The binder covers a surface made mostly of β-strands on a DUF1573 domain-containing protein from an uncultured Alistipes species. Exposed aromatic rings share this surface with charged and polar side chains.

Target sequence: MRNRRFPPRRTVLAAASALLLSATACRHSAPALPVAGPCFALTDSVLRCGGADTLRLGRLRAGEMAASSFRLRNDSDKPLVLTGKERSCGCTELQFDNRPLLPGEERGARLTFESGGLYGWQFKTVELHFAGAERAFRLYVEAEVE

The starting design, an 85-residue minibinder: GYNIEVDRQDENTVVLTPDEPMTASEIRKIAKETIEEYGVTSVIFAFPAGAAVRIFKNGIVKVSLSESPDGDEQNRELLELARSQ

Here is the predicted structure of the unmutated complex.
Amino acid sequence: MRNRRFPPRRTVLAAASALLLSATACRHSAPALPVAGPCFALTDSVLRCGGADTLRLGRLRAGEMAASSFRLRNDSDKPLVLTGKERSCGCTELQFDNRPLLPGEERGARLTFESGGLYGWQFKTVELHFAGAERAFRLYVEAEVE
Amino acid sequence: GYNIEVDRQDENTVVLTPDEPMTASEIRKIAKETIEEYGVTSVIFAFPAGAAVRIFKNGIVKVSLSESPDGDEQNRELLELARSQ
């Protein structure tokens, strides 16, 4: 049985021929990214007062580069646009699409961490500035480099 | 001054974000007070120039040094803090 029961093709099918389909998809039949990594919520409180979450990379060998996926979810009622990124260390690099993040939307991000020249406990900050927020969100990056 | 947050991913840790460098003595004092006030097992200080220190209730200290020249003063204080523990 190929792919379960289809809803009619009228307008529910979004994703090209592909796309290949689900009933709860208040979007999905539009592209939905797979759930990957921890989800960090940008709540009204975080956006107004500031807040942080920690991405834990675990143990790395010196000289390794780690790449880790996480997700940001807009739990506010306003669109958010990433307008600035500031980092405490050149060892971190954040990839995140700067299209507006709509209320209720969740979007994937990737962080890379270069461990070369570092040793022991590492705790770094990437500060994200959003239009639509009064305060920055801080992403802490934690690793143990051996 | 500093701002204070509970770590949303670890409710036994508080993160402090100071506005300026702190001495080892100030860090020790504030960490002890914060552990007692919030009933947590560790406190992280995340400094503006990128240095950080984690102080555990049991006395363990972990240091992440800044790579920036602006962090040199704070790095020295953190190394002193780690040595004296």
């Amino acid at each position: 049985m190929r792919n379960r029961r289809f809803p009619p093709r009228r307008t529910v099918l979004a994703a090209a021929s592909a796309l290949l389909l689900s009933a709860t998809a208040c979007r999905h039949s539009a592209p939905a990214l797979p759930v990957a990594g921890p989800c960090f919520a940008l709540t009204d409180s975080v956006l107004r007062c500031g807040g942080a979450d920690t991405l834990r990379l675990g143990r790395l060998r010196a000289g390794e580069m780690a790449a880790s996926s996480f997700r940001l979810r807009n739990d506010s009622d306003k669109p958010l646009v990433l307008t600035g990124k500031e980092r405490s260390c050149g060892c971190t690099e954040l990839q995140f699409d700067n299209r507006p993040l709509l209320p209720g939307e969740e979007r994937g991000a990737r962080l890379t961490f270069e461990s070369g020249g570092l040793y022991g406990w590492q705790f770094k900050t990437v500060e994200l500035h959003f239009a639509g927020a009064e305060r920055a969100f801080r992403l802490y990056v934690e690793a143990e480099v051996e | 001054g500093y701002n204070i947050e509970v770590d949303r991913q670890d409710e036994n840790t508080v993160v402090l974000t100071p506005d300026e460098p702190m001495t080892a003595s100030e860090i020790r004092k504030i960490a002890k007070e914060t552990i007692e006030e919030y009933g947590v097992t560790s406190v992280i200080f995340a400094f503006p120039a990128g240095a950080a220190v984690r102080i555990f209730k049991n006395g363990i200290v972990k240091v992440s040094l800044s790579e920036s020249p602006d962090g040199d003063e704070q790095n020295r204080e953190l190394l002193e803090l780690a040595r004296s523990q």

At the outset, binder strands 2 to 5 lie against the target's Trp121, Phe123 and Tyr140, while strand 1 makes mainly polar contacts. All structures and effects here are computed by a model, not measured. Each design mutates the running best binder, initially the starting design.

## Design 1: Val15

Where does the variant with tryptophan in place of Val15 land relative to the running best?

Prediction: Below it. The valine on strand 2 rests against target Tyr140. Tryptophan also reaches target Ala52, Asp53 and Thr54, but the binder shifts, and its Asp7 and Arg8 lose contacts. The large ring probably fits only by displacing its surroundings.

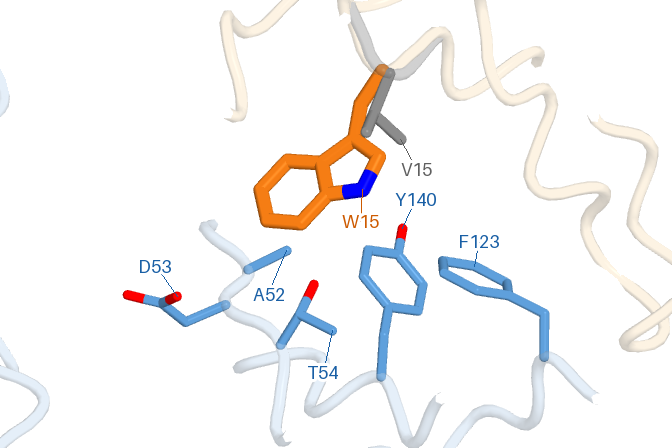
Tryptophan (orange) in place of Val15 (gray), with target residues including Ala52, Asp53, Thr54 and Tyr140 in blue. Throughout, dashed lines are the polar contacts of just the one model drawn; the discussion ignores those that don't recur across predictions.

## Design 2: Ile44

True or false: would phenylalanine in place of Ile44 cost the binder some binding?

Prediction: True, and the loss is large. The isoleucine on strand 3 nestles against target Trp121 and Phe123. With phenylalanine, the binder cannot be placed reliably, which suggests that this space does not accept just any hydrophobic shape.

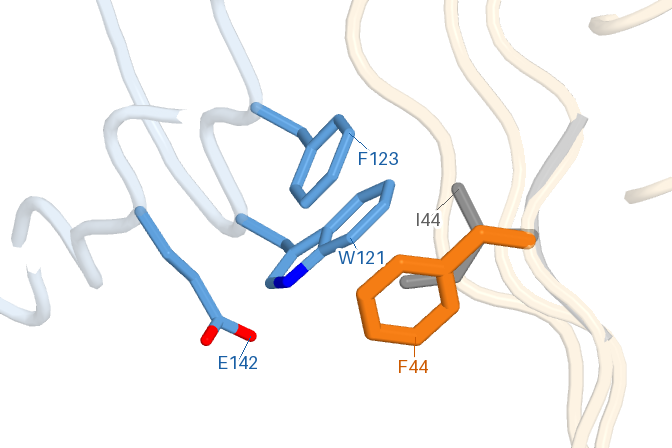
Phenylalanine in place of Ile44, overlaid on the earlier pose beside target Trp121 and Phe123.

## Design 3: Asp7

What does glutamine in place of Asp7 do to binding?

Prediction: It leaves binding about unchanged. The aspartate on strand 1 forms a hydrogen bond with target Thr54 and a salt bridge with target Arg56. Glutamine instead bonds to the backbone of target Ala52. In the shifted pose, binder Gln9 and Asp10 take over the former partners, which may compensate.

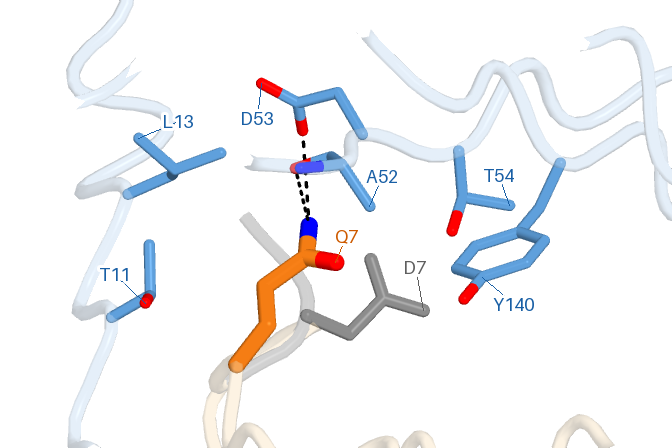
Glutamine in place of Asp7, with target Ala52, Asp53 and Thr54.

## Design 4: Lys62

Does phenylalanine in place of Lys62 weaken or strengthen binding?

Prediction: Neither; it holds steady. Both side chains reach from strand 5 to target Trp121. The salt bridge to target Glu144 disappears, while binder Asp10 gains one with target Arg56, so the lysine's charge appears dispensable.

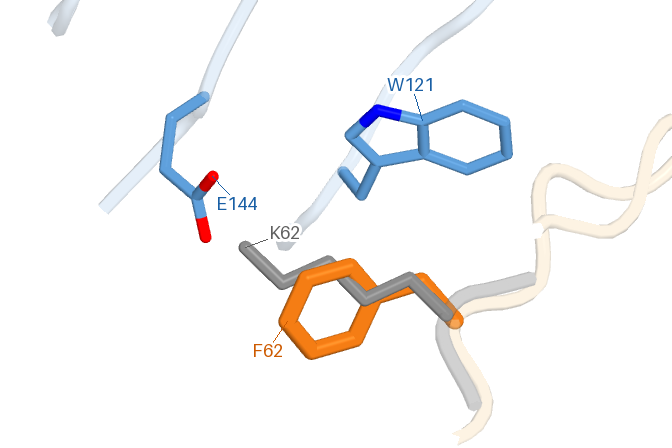
Phenylalanine in place of Lys62, with target Trp121 and Glu144.

## Design 5: Ser64 and Gln74

Were the binder to carry asparagine in place of Ser64 and leucine in place of Gln74, how would it fare?

Prediction: Likely on par with the running best. On strand 5, asparagine preserves serine's hydrogen bond to the backbone of target Phe123, though binder Leu65 loses its backbone bond to target Lys124. Position 74, on helix 2, has no lasting target contact with either side chain.

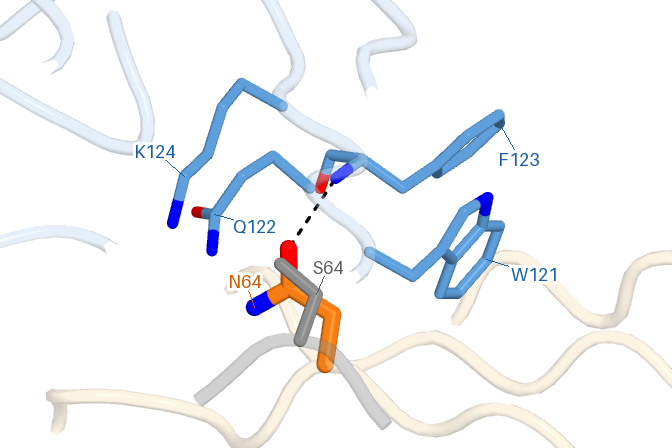
Asparagine in place of Ser64, with target Trp121, Gln122, Phe123 and Lys124.

## Design 6: Ala46 and Ala52

Which binds more strongly, the running best or a variant with leucine in place of Ala46 and valine in place of Ala52?

Prediction: The running best, by far. Binder Ala46, on strand 3, grazes target Phe123 and Tyr140, while binder Ala52, on strand 4, sits against target Trp121 and Phe123. Enlarging both leaves no trustworthy pose. Crowding is plausible, but this pair alone cannot show which mutation is responsible.

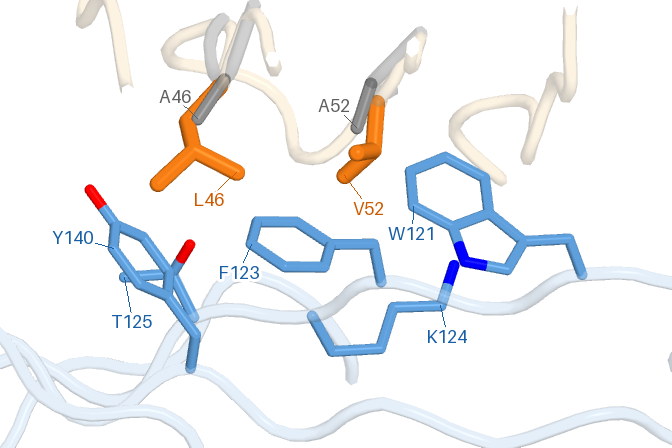
Leucine in place of Ala46 and valine in place of Ala52, overlaid on the earlier pose near target Trp121, Phe123 and Tyr140.

## Design 7: Ala52

Where does the binder land with only valine in place of Ala52?

Prediction: Far below the running best. Again no dependable pose emerges, so this mutation suffices for a large loss, and the effect of leucine at 46 remains unknown. Alanine's methyl group probably lets target Trp121 and Phe123 approach more closely than branched valine allows.

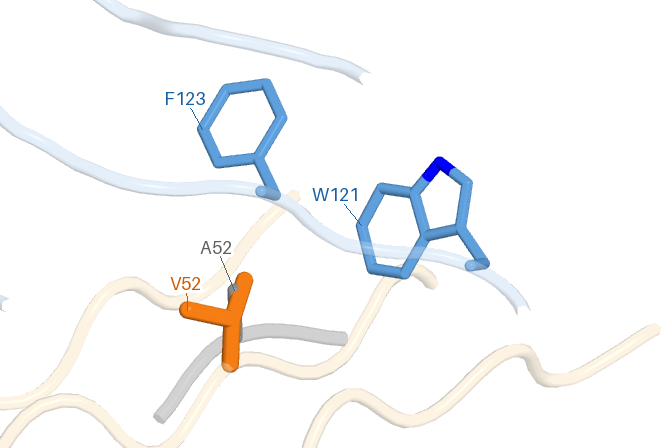
Valine in place of binder Ala52, with target Trp121 and Phe123.

## Design 8: Asp7

True or false: would glycine in place of Asp7 cost some binding?

Prediction: False; binding is retained. Glycine gives up the links to target Thr54 and Arg56, and the binder shifts. Its Gln9 now forms hydrogen bonds with target Arg56 and Glu142, suggesting that strand 1 has alternative ways to attach.

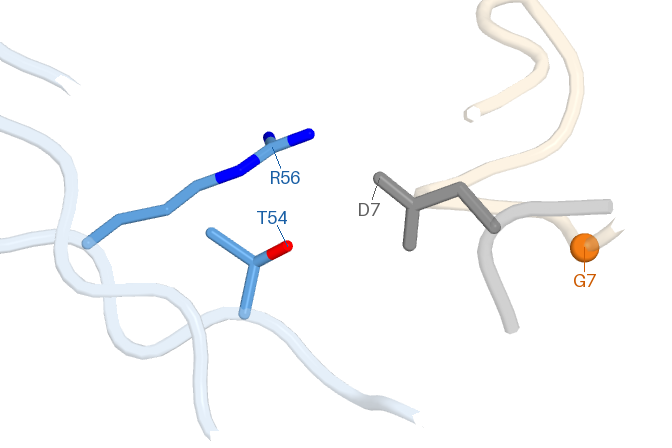
Glycine in place of Asp7, with target Thr54 and Arg56.

## Design 9: Val63

What effect does phenylalanine in place of Val63 have on binding?

Prediction: It impairs binding. Either residue on strand 5 only brushes target Trp121. However, binder Ser64 and Leu65 lose their hydrogen bonds to target Phe123 and Lys124. The added bulk may disturb this stretch of backbone more than new contacts elsewhere can offset.

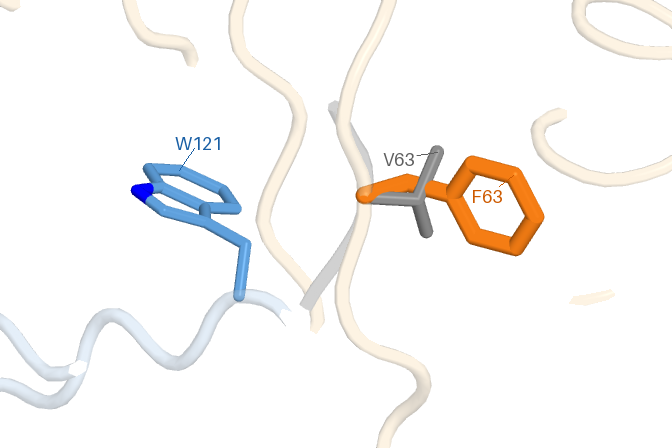
Phenylalanine in place of Val63, with target Trp121.

## Design 10: Asp7

Does asparagine in place of Asp7 weaken or strengthen binding?

Prediction: Neither; it stays about level. The neutral amide leaves target Thr54 and Arg56 and merely skims target Gly51 and Ala52. As with glutamine, the pose adjusts, and binder Gln9 and Asp10 pick up the vacated partners.

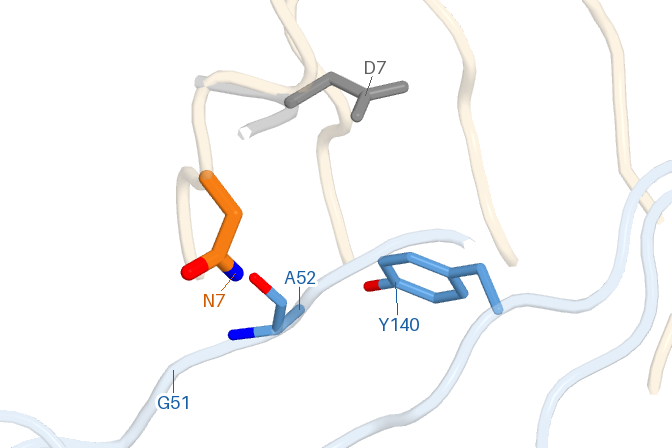
Asparagine in place of Asp7, with target Gly51, Ala52 and Tyr140.

## Design 11: Glu26 and Val53

With aspartate in place of Glu26 and alanine in place of Val53, how would the binder fare?

Prediction: Likely better, and this becomes the running best. Before and after, position 26 on helix 1 has no stable target contact, and position 53 on strand 4 hardly meets target Trp121. The pose shifts, however: binder Asp7 trades its salt bridge with target Arg56 for one with Arg138, and gains a hydrogen bond to target Tyr140. The benefit seems indirect, and neither mutation can be credited alone.

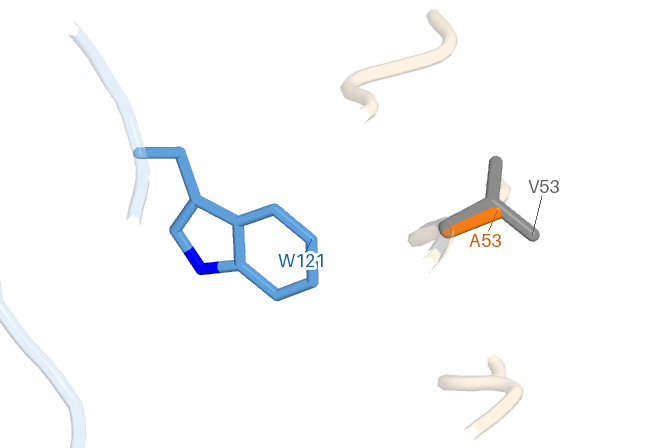
Alanine in place of Val53, with target Trp121.

## Design 12: Asn3 and Glu37

Which binds more strongly, the running best or a variant with serine in place of both Asn3 and Glu37?

Prediction: Neither; they look equivalent. Loop position 3 loses a faint contact with target Arg4, and position 37 on helix 1 has no steady partner either way. Binder Asp7 swings back from target Arg138 and Tyr140 to Thr54 and Arg56, so its choice of partners probably does not explain the previous gain.

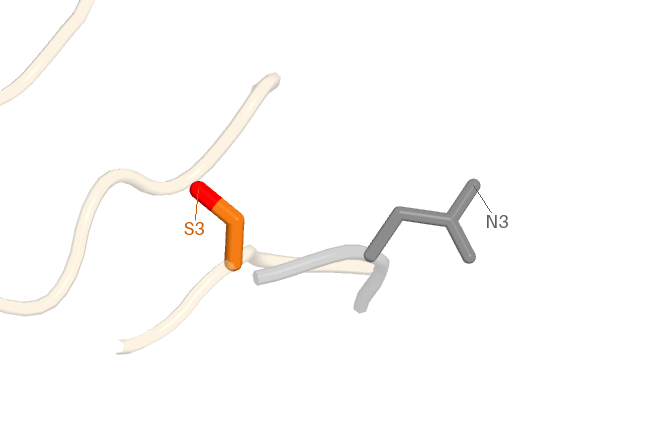
Serine in place of Asn3, with no target residue near enough to show.

## Design 13: Ile4

Where does asparagine in place of Ile4 leave the binder relative to the running best?

Prediction: On par. This strand 1 position loses a hydrogen bond between its backbone and that of target Arg4, while binder Thr17 moves from target Arg138 to Tyr140. The link to the target's N-terminal end appears to matter little.

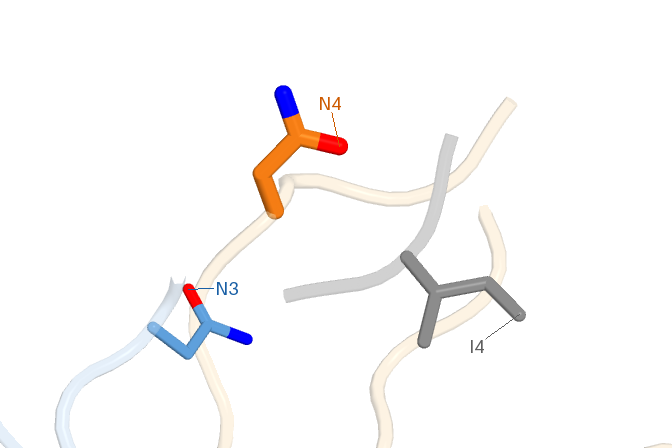
Asparagine in place of Ile4, with target Asn3.

## Design 14: Asp7

True or false: would valine in place of Asp7 cost some binding?

Prediction: True, some is lost. Valine still touches target Ala52 but cannot reproduce aspartate's polar bonds to target Arg138 and Tyr140. Design 12 loses those bonds harmlessly, so a branched, nonpolar group may itself suit this site poorly. Glutamine, glycine and asparagine are tolerated, although in the starting design.

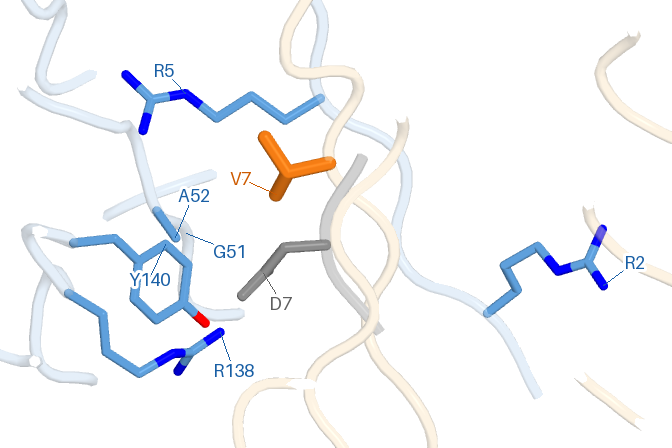
Valine in place of Asp7, with target Ala52, Arg138 and Tyr140.

## Design 15: Glu20

What does lysine in place of Glu20 do to binding?

Prediction: It greatly enhances binding, and the lysine joins the running best. Neither residue in this loop holds a steady target contact, and elsewhere binder Asp7 merely stops leaning on target Tyr140. Reversing the charge could alter longer-range electrostatics or the loop's shape, but the contacts do not explain the gain.

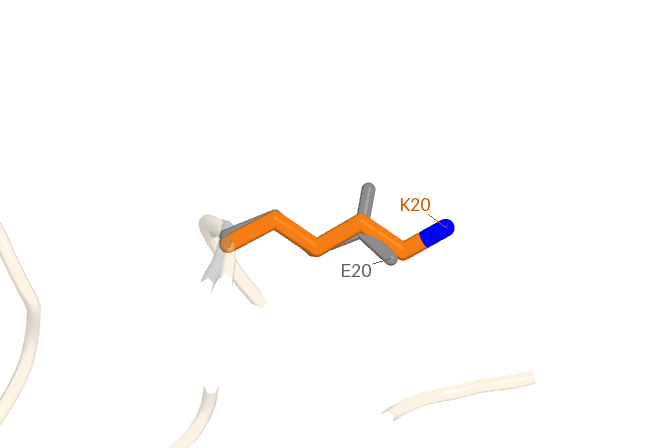
Lysine in place of Glu20, with no target residue close enough to draw.

## Design 16: Ile44

Does leucine in place of Ile44 weaken or strengthen binding?

Prediction: It weakens binding sharply. Leucine still meets target Trp121 and Phe123, but binder Val15 loses touch with that phenylalanine. Leucine matches isoleucine in size and differs in where it branches. Together with Design 2, this suggests that exact shape matters here.

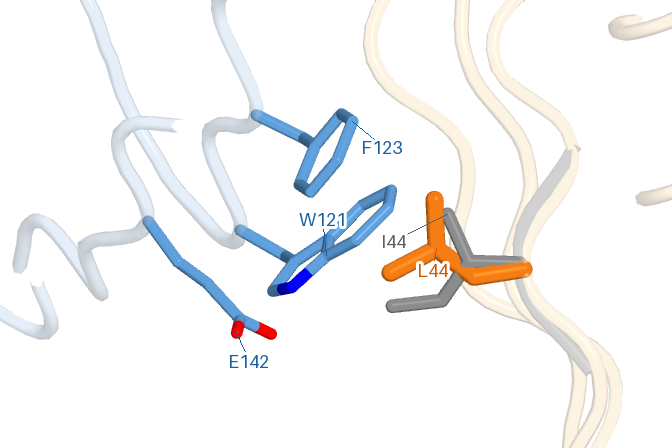
Leucine in place of Ile44, with target Trp121, Phe123 and Glu142.

## Design 17: Ala49

Were the binder to carry serine in place of Ala49, how would it fare?

Prediction: Likely better, and the serine is carried forward in the running best. Both residues make only glancing contact from their loop to target Ser88. A hydroxyl may suit the loop's surroundings, but no change in contacts accounts for the improvement.

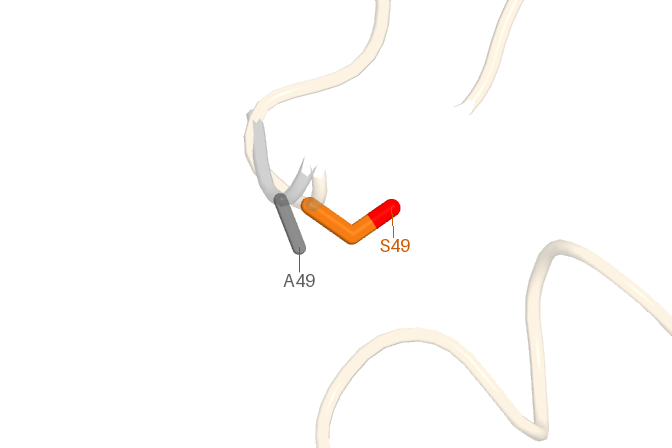
Serine in place of Ala49, with no target residue near enough to appear.

## Design 18: Gln9

Which binds more strongly, the running best or a variant with valine in place of Gln9?

Prediction: The running best. Glutamine extends from strand 1 to form hydrogen bonds with target Thr54 and Glu142. Valine can make neither and rests on target Tyr140 instead, while binder Ser64 loses its bond to the backbone of target Phe123. The new packing apparently cannot repay these losses.

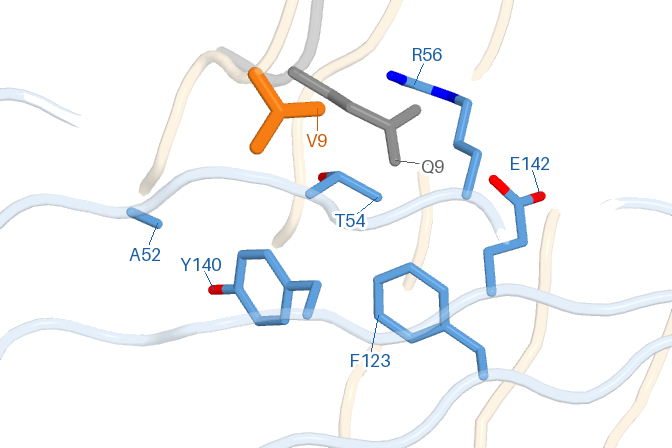
Valine in place of Gln9, with target Thr54, Tyr140 and Glu142.

## Design 19: Val15

Where does the variant with glutamate in place of Val15 land relative to the running best?

Prediction: Far below it. Valine lies against target Phe123 and Tyr140, whereas glutamate finds no lasting partner and the binder adopts a different pose. Burying a negative charge against these rings is probably too costly.

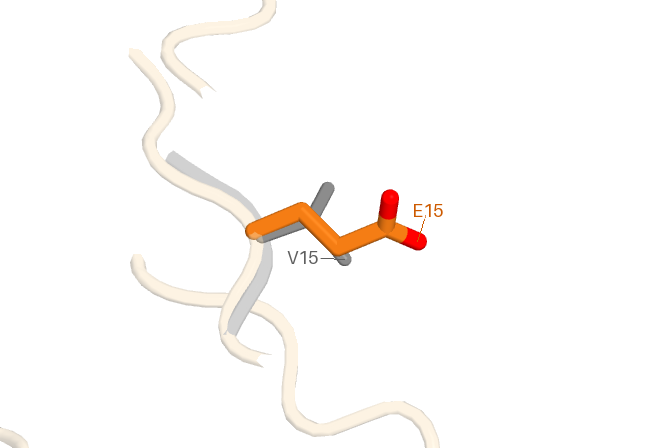
Glutamate in place of Val15, with the earlier binder overlaid on the new pose.

## What the target wants

The best design overall is Design 17, predicted to bind far better than the start and modelled with a confident interface. It carries lysine in place of Glu20, aspartate in place of Glu26, serine in place of Ala49 and alanine in place of Val53.

Final sequence: GYNIEVDRQDENTVVLTPDKPMTASDIRKIAKETIEEYGVTSVIFAFPSGAAARIFKNGIVKVSLSESPDGDEQNRELLELARSQ

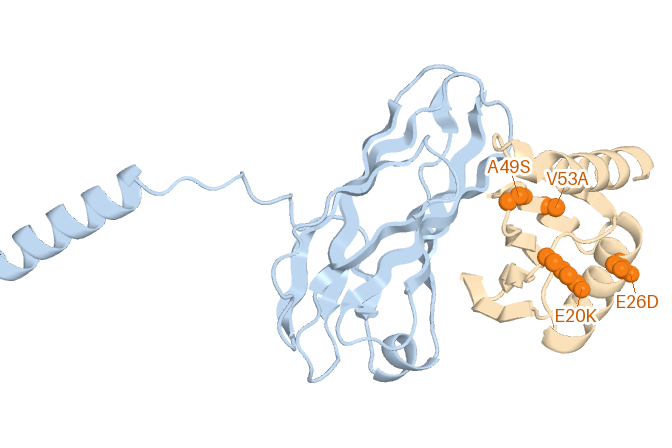
The final complex, with the target pale blue, the binder pale orange and the mutated side chains as orange spheres.

The predictions favor a closely fitted hydrophobic surface against target Trp121, Phe123 and Tyr140: valine at binder position 15, isoleucine at 44 and alanine at 52. Beside it, binder Arg54 and Lys62 touch target Trp121 and pair with target Glu142 and Glu144, respectively, although phenylalanine also serves at 62. Serine or asparagine at 64 supplies a hydrogen bond to the target's backbone.

Along strand 1, they favor glutamine at 9, reaching target Thr54 and Glu142, and accept a polar residue or glycine at 7. The predicted gains come from outside the main contacts: lysine at 20, serine at 49, and aspartate at 26 together with alanine at 53.

The predictions argue against a large ring or negative charge at 15, leucine or phenylalanine at 44, added bulk at 52 or 63, and valine at the polar positions 7 and 9.